# Mutating a nanobody against a phage head-tail joining protein

The target is a phage head-tail joining protein domain-containing protein from Phycisphaerae bacterium RAS1, possibly just one domain of it.

Target sequence: MNLHAALDLHRDTLRGLSTKVTYGRGTARVIVTAFRDATRSAEGDESGGVVSVRTDDWIVDRADLVLEGALIEPRAGDVIREAVDGGVNVYEVVAIAGQPPARPSGNDPRRLRIHTQWIATEAPS

Starting nanobody: EVQLVESGGGLVQAGGSLRLSCVASGITIEISLMAWYRQPPGNERDWVATIIDDSTIYADSVKGRFTVSRDNAKNTLYLQMNSLEPEDTATYYCWDHFSKIWGQGTLVTVSS

The site spans target strands carrying Lys20, Arg29, Ile31, Arg81, Ala83, Val88 and Glu122, plus loop residues Asp85, Gly86 and Pro124. All three nanobody CDRs and some framework residues reach it. Numbering runs sequentially along each chain, without an antibody scheme.

Every structure and binding effect here comes from calculation, not experiment. Each mutant is compared with the baseline, the best design so far.

## F98Q

Problem: Is F98Q, in CDR3, predicted to bind more tightly or more loosely than the starting design?

Solution: Far more loosely. The binder's Phe98 rests against target Gly24, Thr27 and Arg29, whereas the mutant finds no reliable pose. Glutamine probably cannot replace the ring's broad, flat surface.

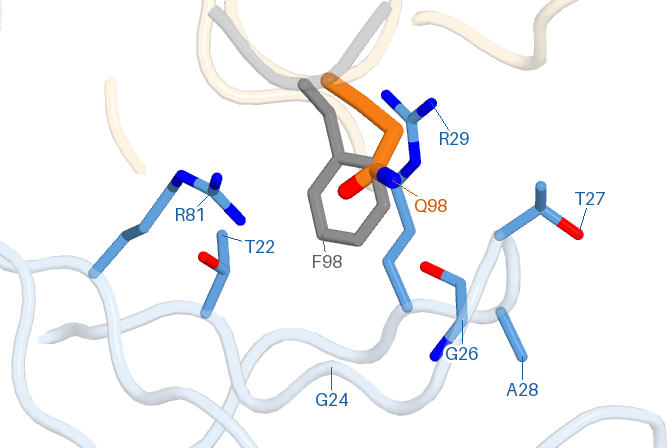
F98Q overlaid on the baseline pose near target Thr27 and Arg29, with the old side chain gray, the new orange and target residues blue. Throughout, dashed lines are the polar contacts of just the one model drawn; the text follows the consensus of the predictions, so the two can differ.

## D53W

Problem: Should we prioritize D53W, in CDR2?

Solution: No; predicted binding falls sharply. The binder's Asp53 touches target Lys20 and Ile31 and forms a salt bridge with the lysine. With tryptophan the placement becomes uncertain, perhaps because the ring is too bulky.

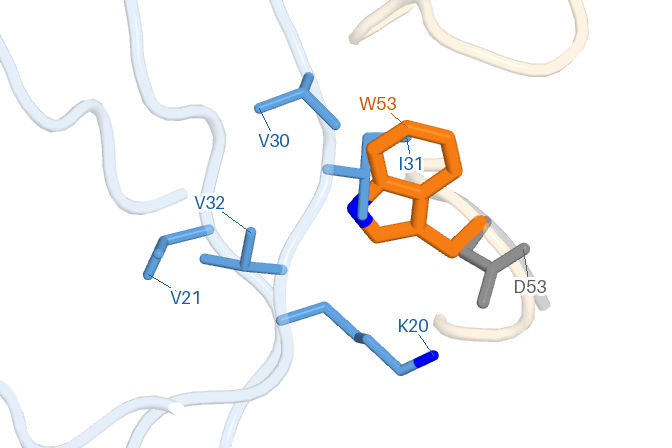
D53W overlaid on the baseline pose near target Lys20 and Ile31.

## I31T and S55D

Problem: In which direction do I31T, in CDR1, and S55D, in CDR2, push predicted binding?

Solution: Strongly upward, making this the baseline. Binder position 31 trades packing against target Arg29 for a backbone hydrogen bond. Where Ser55 only grazed target Lys20, Asp55 lies against it and hydrogen-bonds to its backbone, while the binder's Asp54 gains a salt bridge to it.

These gains apparently outweigh lost contacts with target Ala83, Gly86 and Arg29, including the salt bridge from the binder's Asp96. Neither mutation can be credited alone.

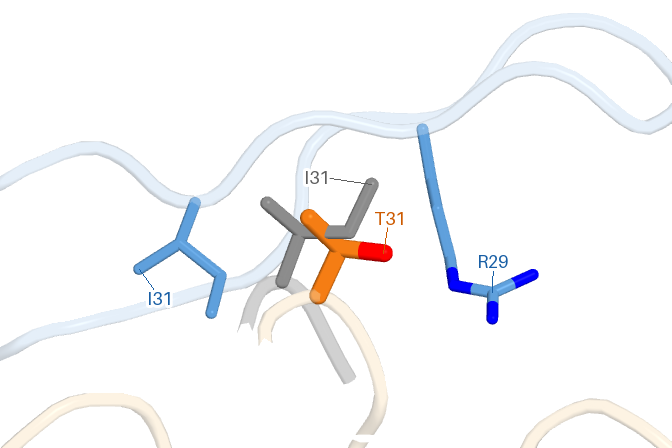
I31T beside target Arg29 and Ile31.

## F98Y and K100Y

Problem: Can we order F98Y with K100Y, both in CDR3, without worrying about losing binding?

Solution: No; binding is expected to drop steeply. The baseline sets Phe98 against target Arg29 and pairs Lys100 with target Glu122, but the mutant has no dependable pose. The added hydroxyl at 98, the lost charge at 100, or both could be responsible.

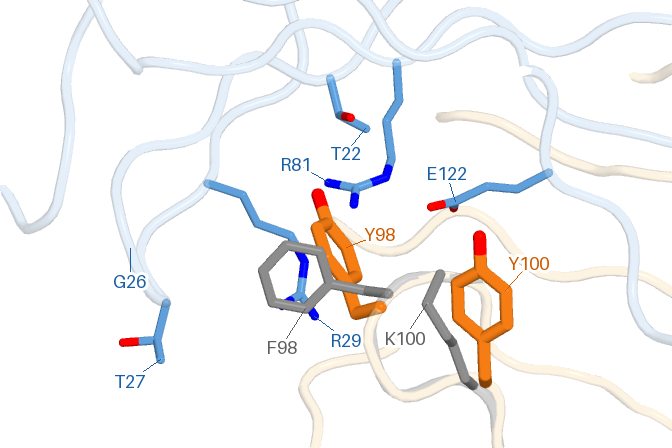
F98Y and K100Y overlaid on the baseline pose near target Arg29, Arg81 and Glu122.

## I57K

Problem: Does I57K, in CDR2, help or hurt?

Solution: It helps predicted binding and joins the baseline. Both side chains lean on target Ala83 and Val84, so the contacts leave the gain unexplained. Lysine's charge may suit nearby target Asp85, although no salt bridge appears.

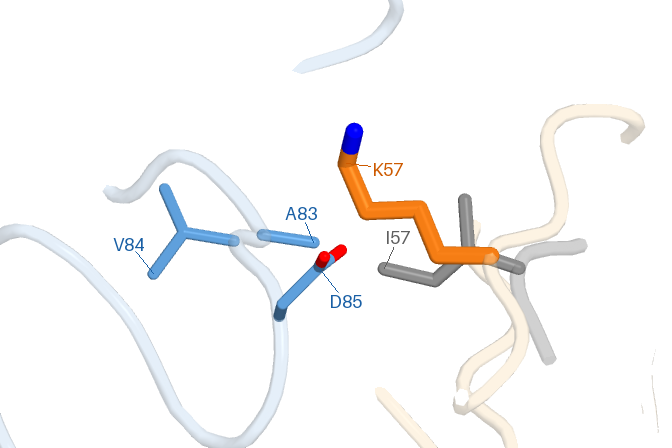
I57K beside target Ala83, Val84 and Asp85.

## D54E

Problem: A quick check on D54E, in CDR2: gain, loss or wash?

Solution: A computed wash, so Asp54 stays. The longer glutamate touches target Lys20 without the salt bridge, and the binder's Lys100 approaches the like-charged target Arg81. This particular bridge seems dispensable.

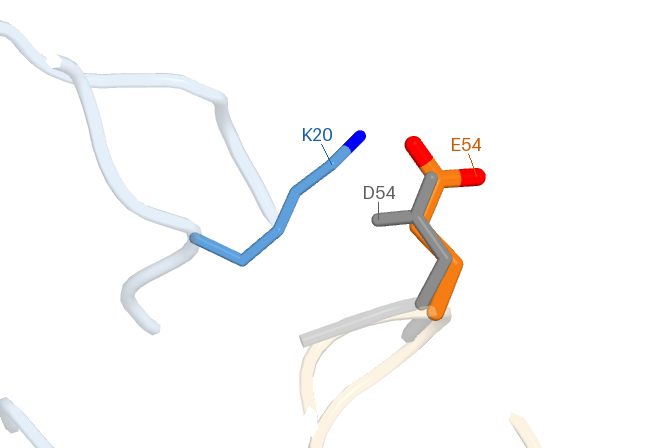
D54E beside target Lys20.

## I52F

Problem: Would you expect I52F, in CDR2, to tighten or loosen binding?

Solution: It loosens it in the model. The binder's Ile52 nestles against target Lys20, Val21 and Ile31. Phenylalanine also reaches Thr22, but the binder's Thr31 loses its hydrogen bond to target Arg29. The larger ring may nudge CDR1 out of position.

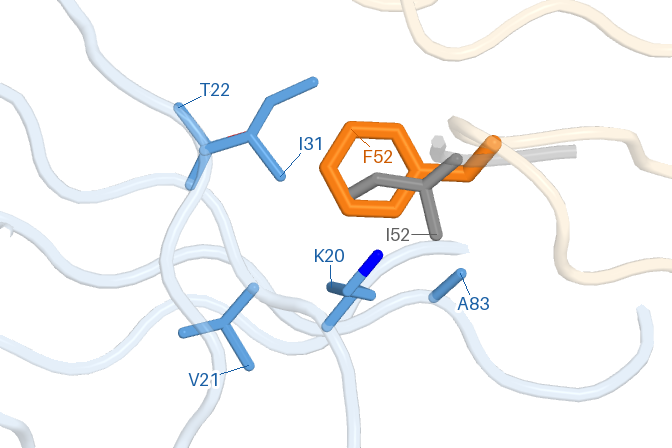
I52F among target Lys20, Val21, Thr22 and Ile31.

## K57M

Problem: Does K57M deserve priority?

Solution: No; predicted binding falls a long way. Methionine keeps lysine's contacts with target Ala83 and Val84 and adds Asp85. However, the binder's Thr31 loses its hydrogen bond, and its Phe98 shifts from target Thr22 and Arg81 toward Thr27. Lysine outperforms both isoleucine and methionine, suggesting that its charge matters.

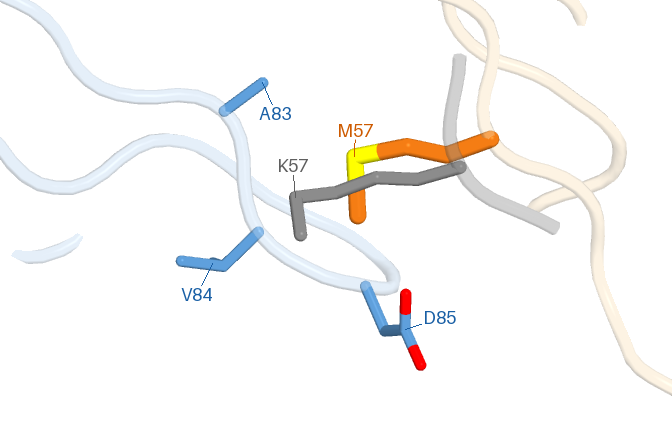
K57M beside target Ala83, Val84 and Asp85.

## T31M and W95I

Problem: Which way do T31M, in CDR1, and W95I, in CDR3, move binding?

Solution: Downward, by prediction. The binder's Met31 merely brushes target Arg29 and Ile31, without the backbone hydrogen bond, and Ile95 gives up tryptophan's contact with target Pro124. The binder's Asp55 also loses its bond to target Lys20. New packing elsewhere does not appear to compensate, and the mutations' effects cannot be separated.

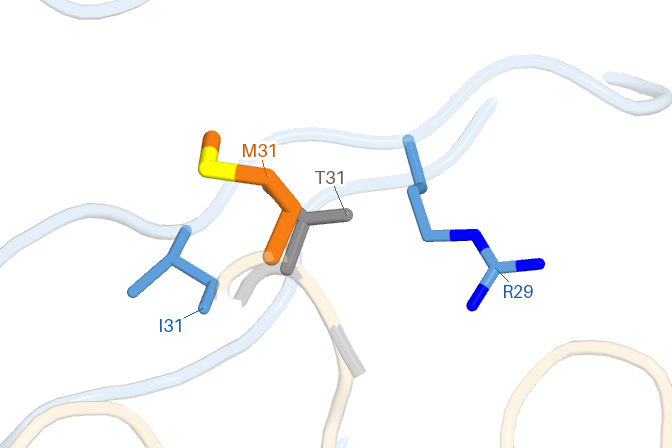
T31M near target Arg29 and Ile31.

## E30M

Problem: Is E30M, in CDR1, safe to order?

Solution: Yes; computed binding holds steady, and the baseline stands. Either side chain scarcely reaches target Ile31, which probably explains the indifference. A new hydrogen bond from the binder's His97 to target Glu122 brings no evident benefit.

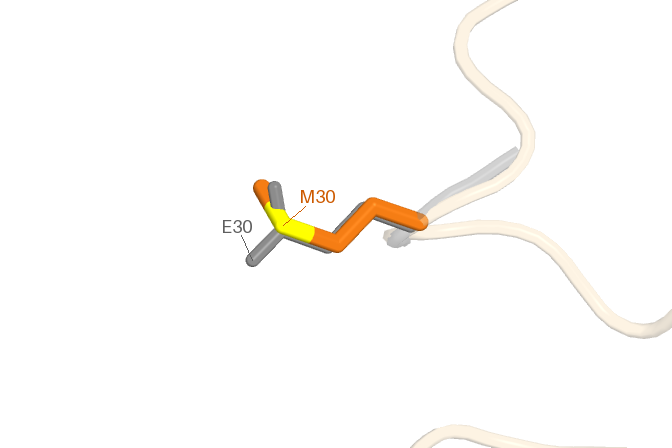
E30M, with no target residue close enough to draw.

## F98Q on the current baseline

Problem: With I31T, S55D and I57K in place, does F98Q help or hurt?

Solution: It hurts predicted binding badly. The binder's Phe98 now lies against target Thr22, Arg29 and Arg81, and glutamine again leaves no credible pose. Aromatic rings pack well against arginines, a role the other mutations apparently cannot cover.

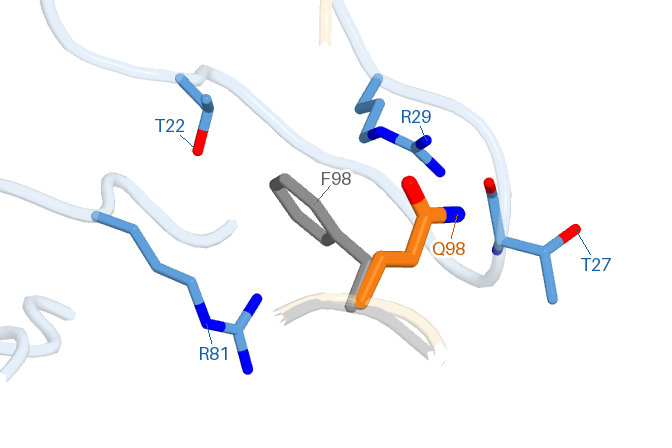
F98Q overlaid on the baseline pose near target Thr22, Arg29 and Arg81.

## L33I

Problem: Is L33I, in CDR1, a gain, a loss or a wash?

Solution: A predicted gain, and we carry it forward. Leucine touches target Val88, while isoleucine reaches Thr22 as well. The binder's His97 also meets and hydrogen-bonds to target Glu122. Branching nearer the backbone probably fits this patch better.

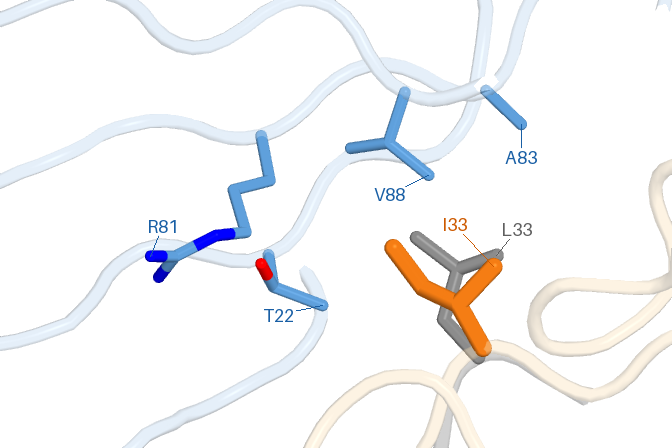
L33I among target Thr22, Arg81, Ala83 and Val88.

## D53S

Problem: Does D53S bind more tightly or more loosely?

Solution: Neither; it is modelled to bind about as well, so Asp53 remains. Serine replaces the salt bridge to target Lys20 with a hydrogen bond and still touches target Lys20 and Ile31. Tryptophan's trouble therefore looks more like bulk than lost charge.

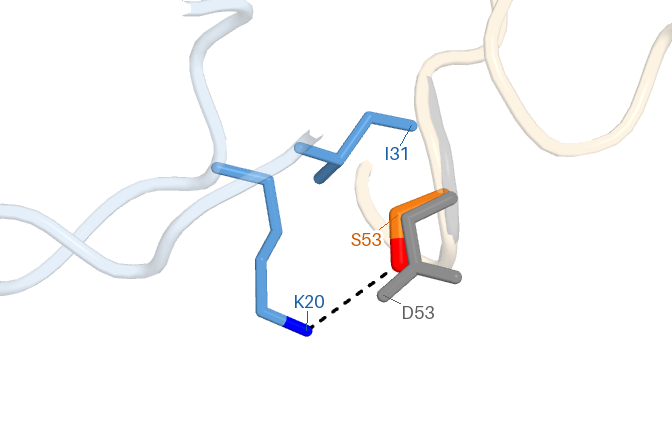
D53S beside target Lys20 and Ile31.

## D53E

Problem: Should D53E move up our list?

Solution: There is no particular reason; predicted binding is essentially unchanged, and we keep Asp53. Glutamate preserves the salt bridge to target Lys20 and the contact with target Ile31. One extra methylene seems to fit.

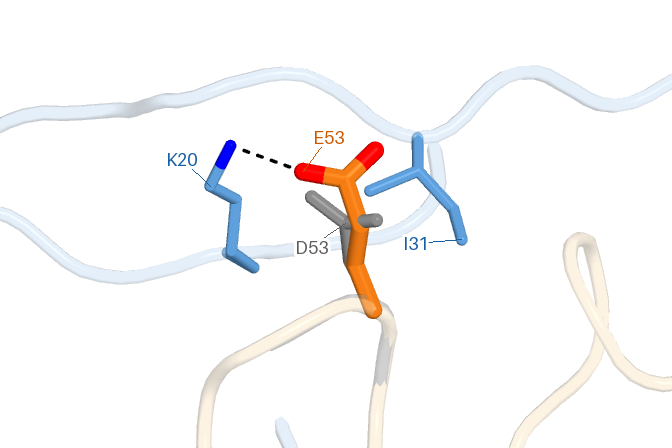
D53E beside target Lys20 and Ile31.

## T31V

Problem: Where does T31V push binding?

Solution: Nowhere much in the calculation, so Thr31 stays. The similarly shaped valine keeps the backbone hydrogen bond to target Arg29 and adds packing there, while the binder's His97 exchanges target Glu122 for Gly87. Threonine's hydroxyl appears unnecessary.

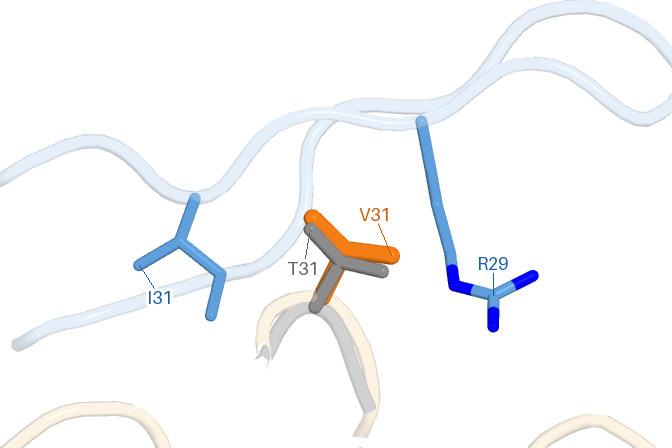
T31V beside target Arg29 and Ile31.

## I33H

Problem: Can we order I33H without risking binding?

Solution: No; a large drop is predicted. Isoleucine touches target Thr22 and Val88, whereas histidine hydrogen-bonds to Thr22 and leaves Val88 for Arg81. Both leucine and isoleucine reach Val88, so that hydrophobic contact may be worth more than the new bond.

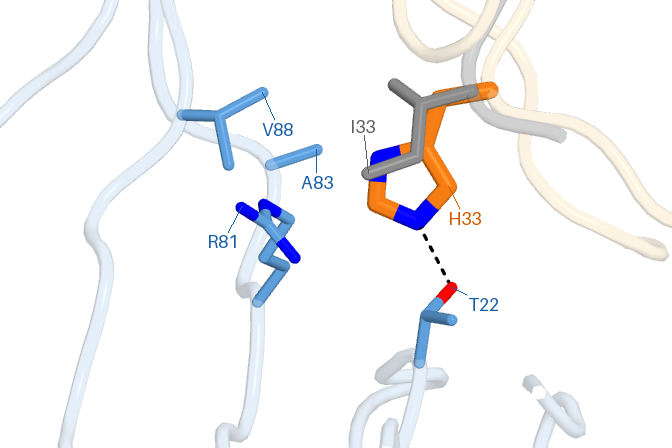
I33H among target Thr22, Arg81 and Val88.

## W95F

Problem: Is W95F a help or a hindrance?

Solution: Neither, by prediction, and Trp95 is retained. Both rings rest on target Pro124, so the smaller seems sufficient. Elsewhere, the binder's Thr28 and Thr31 gain hydrogen bonds to target Arg29, while its His97 lets go of target Glu122.

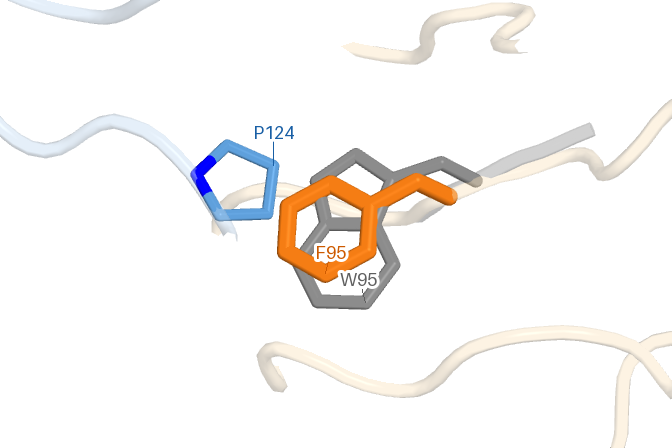
W95F against target Pro124.

## S32Y

Problem: Gain, loss or wash for S32Y, in CDR1?

Solution: A predicted loss. Serine only skims target Arg29 and Ile31, whereas tyrosine lies against Arg29 and hydrogen-bonds to it. Yet the binder's Thr31 loses its own bond to that arginine, and its His97 leaves target Glu122. Tyrosine may displace more than it contributes.

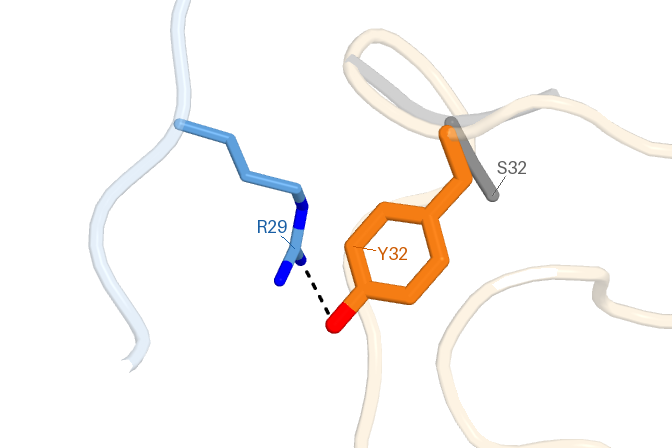
S32Y beside target Arg29.

## What this target wants

The best design carries I31T, L33I, S55D and I57K. It has a confidently modelled interface and is predicted to bind far better than the start.

Final sequence: EVQLVESGGGLVQAGGSLRLSCVASGITIETSIMAWYRQPPGNERDWVATIIDDDTKYADSVKGRFTVSRDNAKNTLYLQMNSLEPEDTATYYCWDHFSKIWGQGTLVTVSS

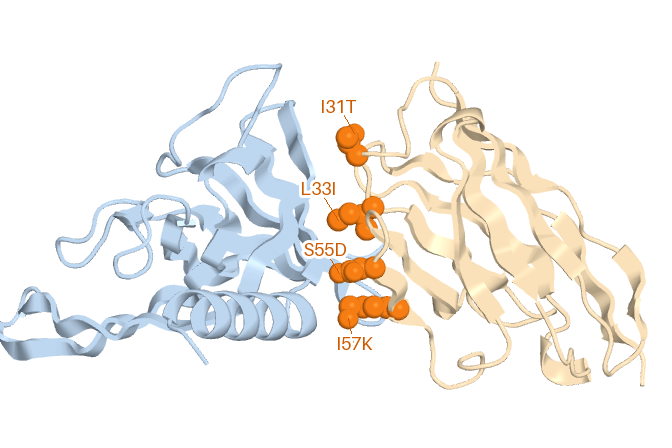
The final complex, with the target pale blue, the binder pale orange and side chains that differ from the start as orange spheres.

The predictions favor phenylalanine at binder position 98, against target Thr22, Arg29 and Arg81, and isoleucine at 33 and 52 for the hydrophobic patches around target Val88 and Val21. Position 57 prefers lysine. Position 31 accepts threonine or valine, with its backbone bonded to target Arg29, and 95 accepts tryptophan or phenylalanine on target Pro124.

Binder aspartates 53 to 55 surround target Lys20, although the salt bridges from 53 and 54 each appear dispensable. The binder's Lys100 pairs with target Glu122, and framework Tyr37, Trp47 and Trp102 cover the target's loops, but none of these is tested alone.

The predictions argue against large rings at 32, 52 and 53, histidine at 33, methionine at 57 and glutamine at 98, as well as the pairs F98Y with K100Y and T31M with W95I. An added contact is a poor bargain when it disturbs the neighboring ones.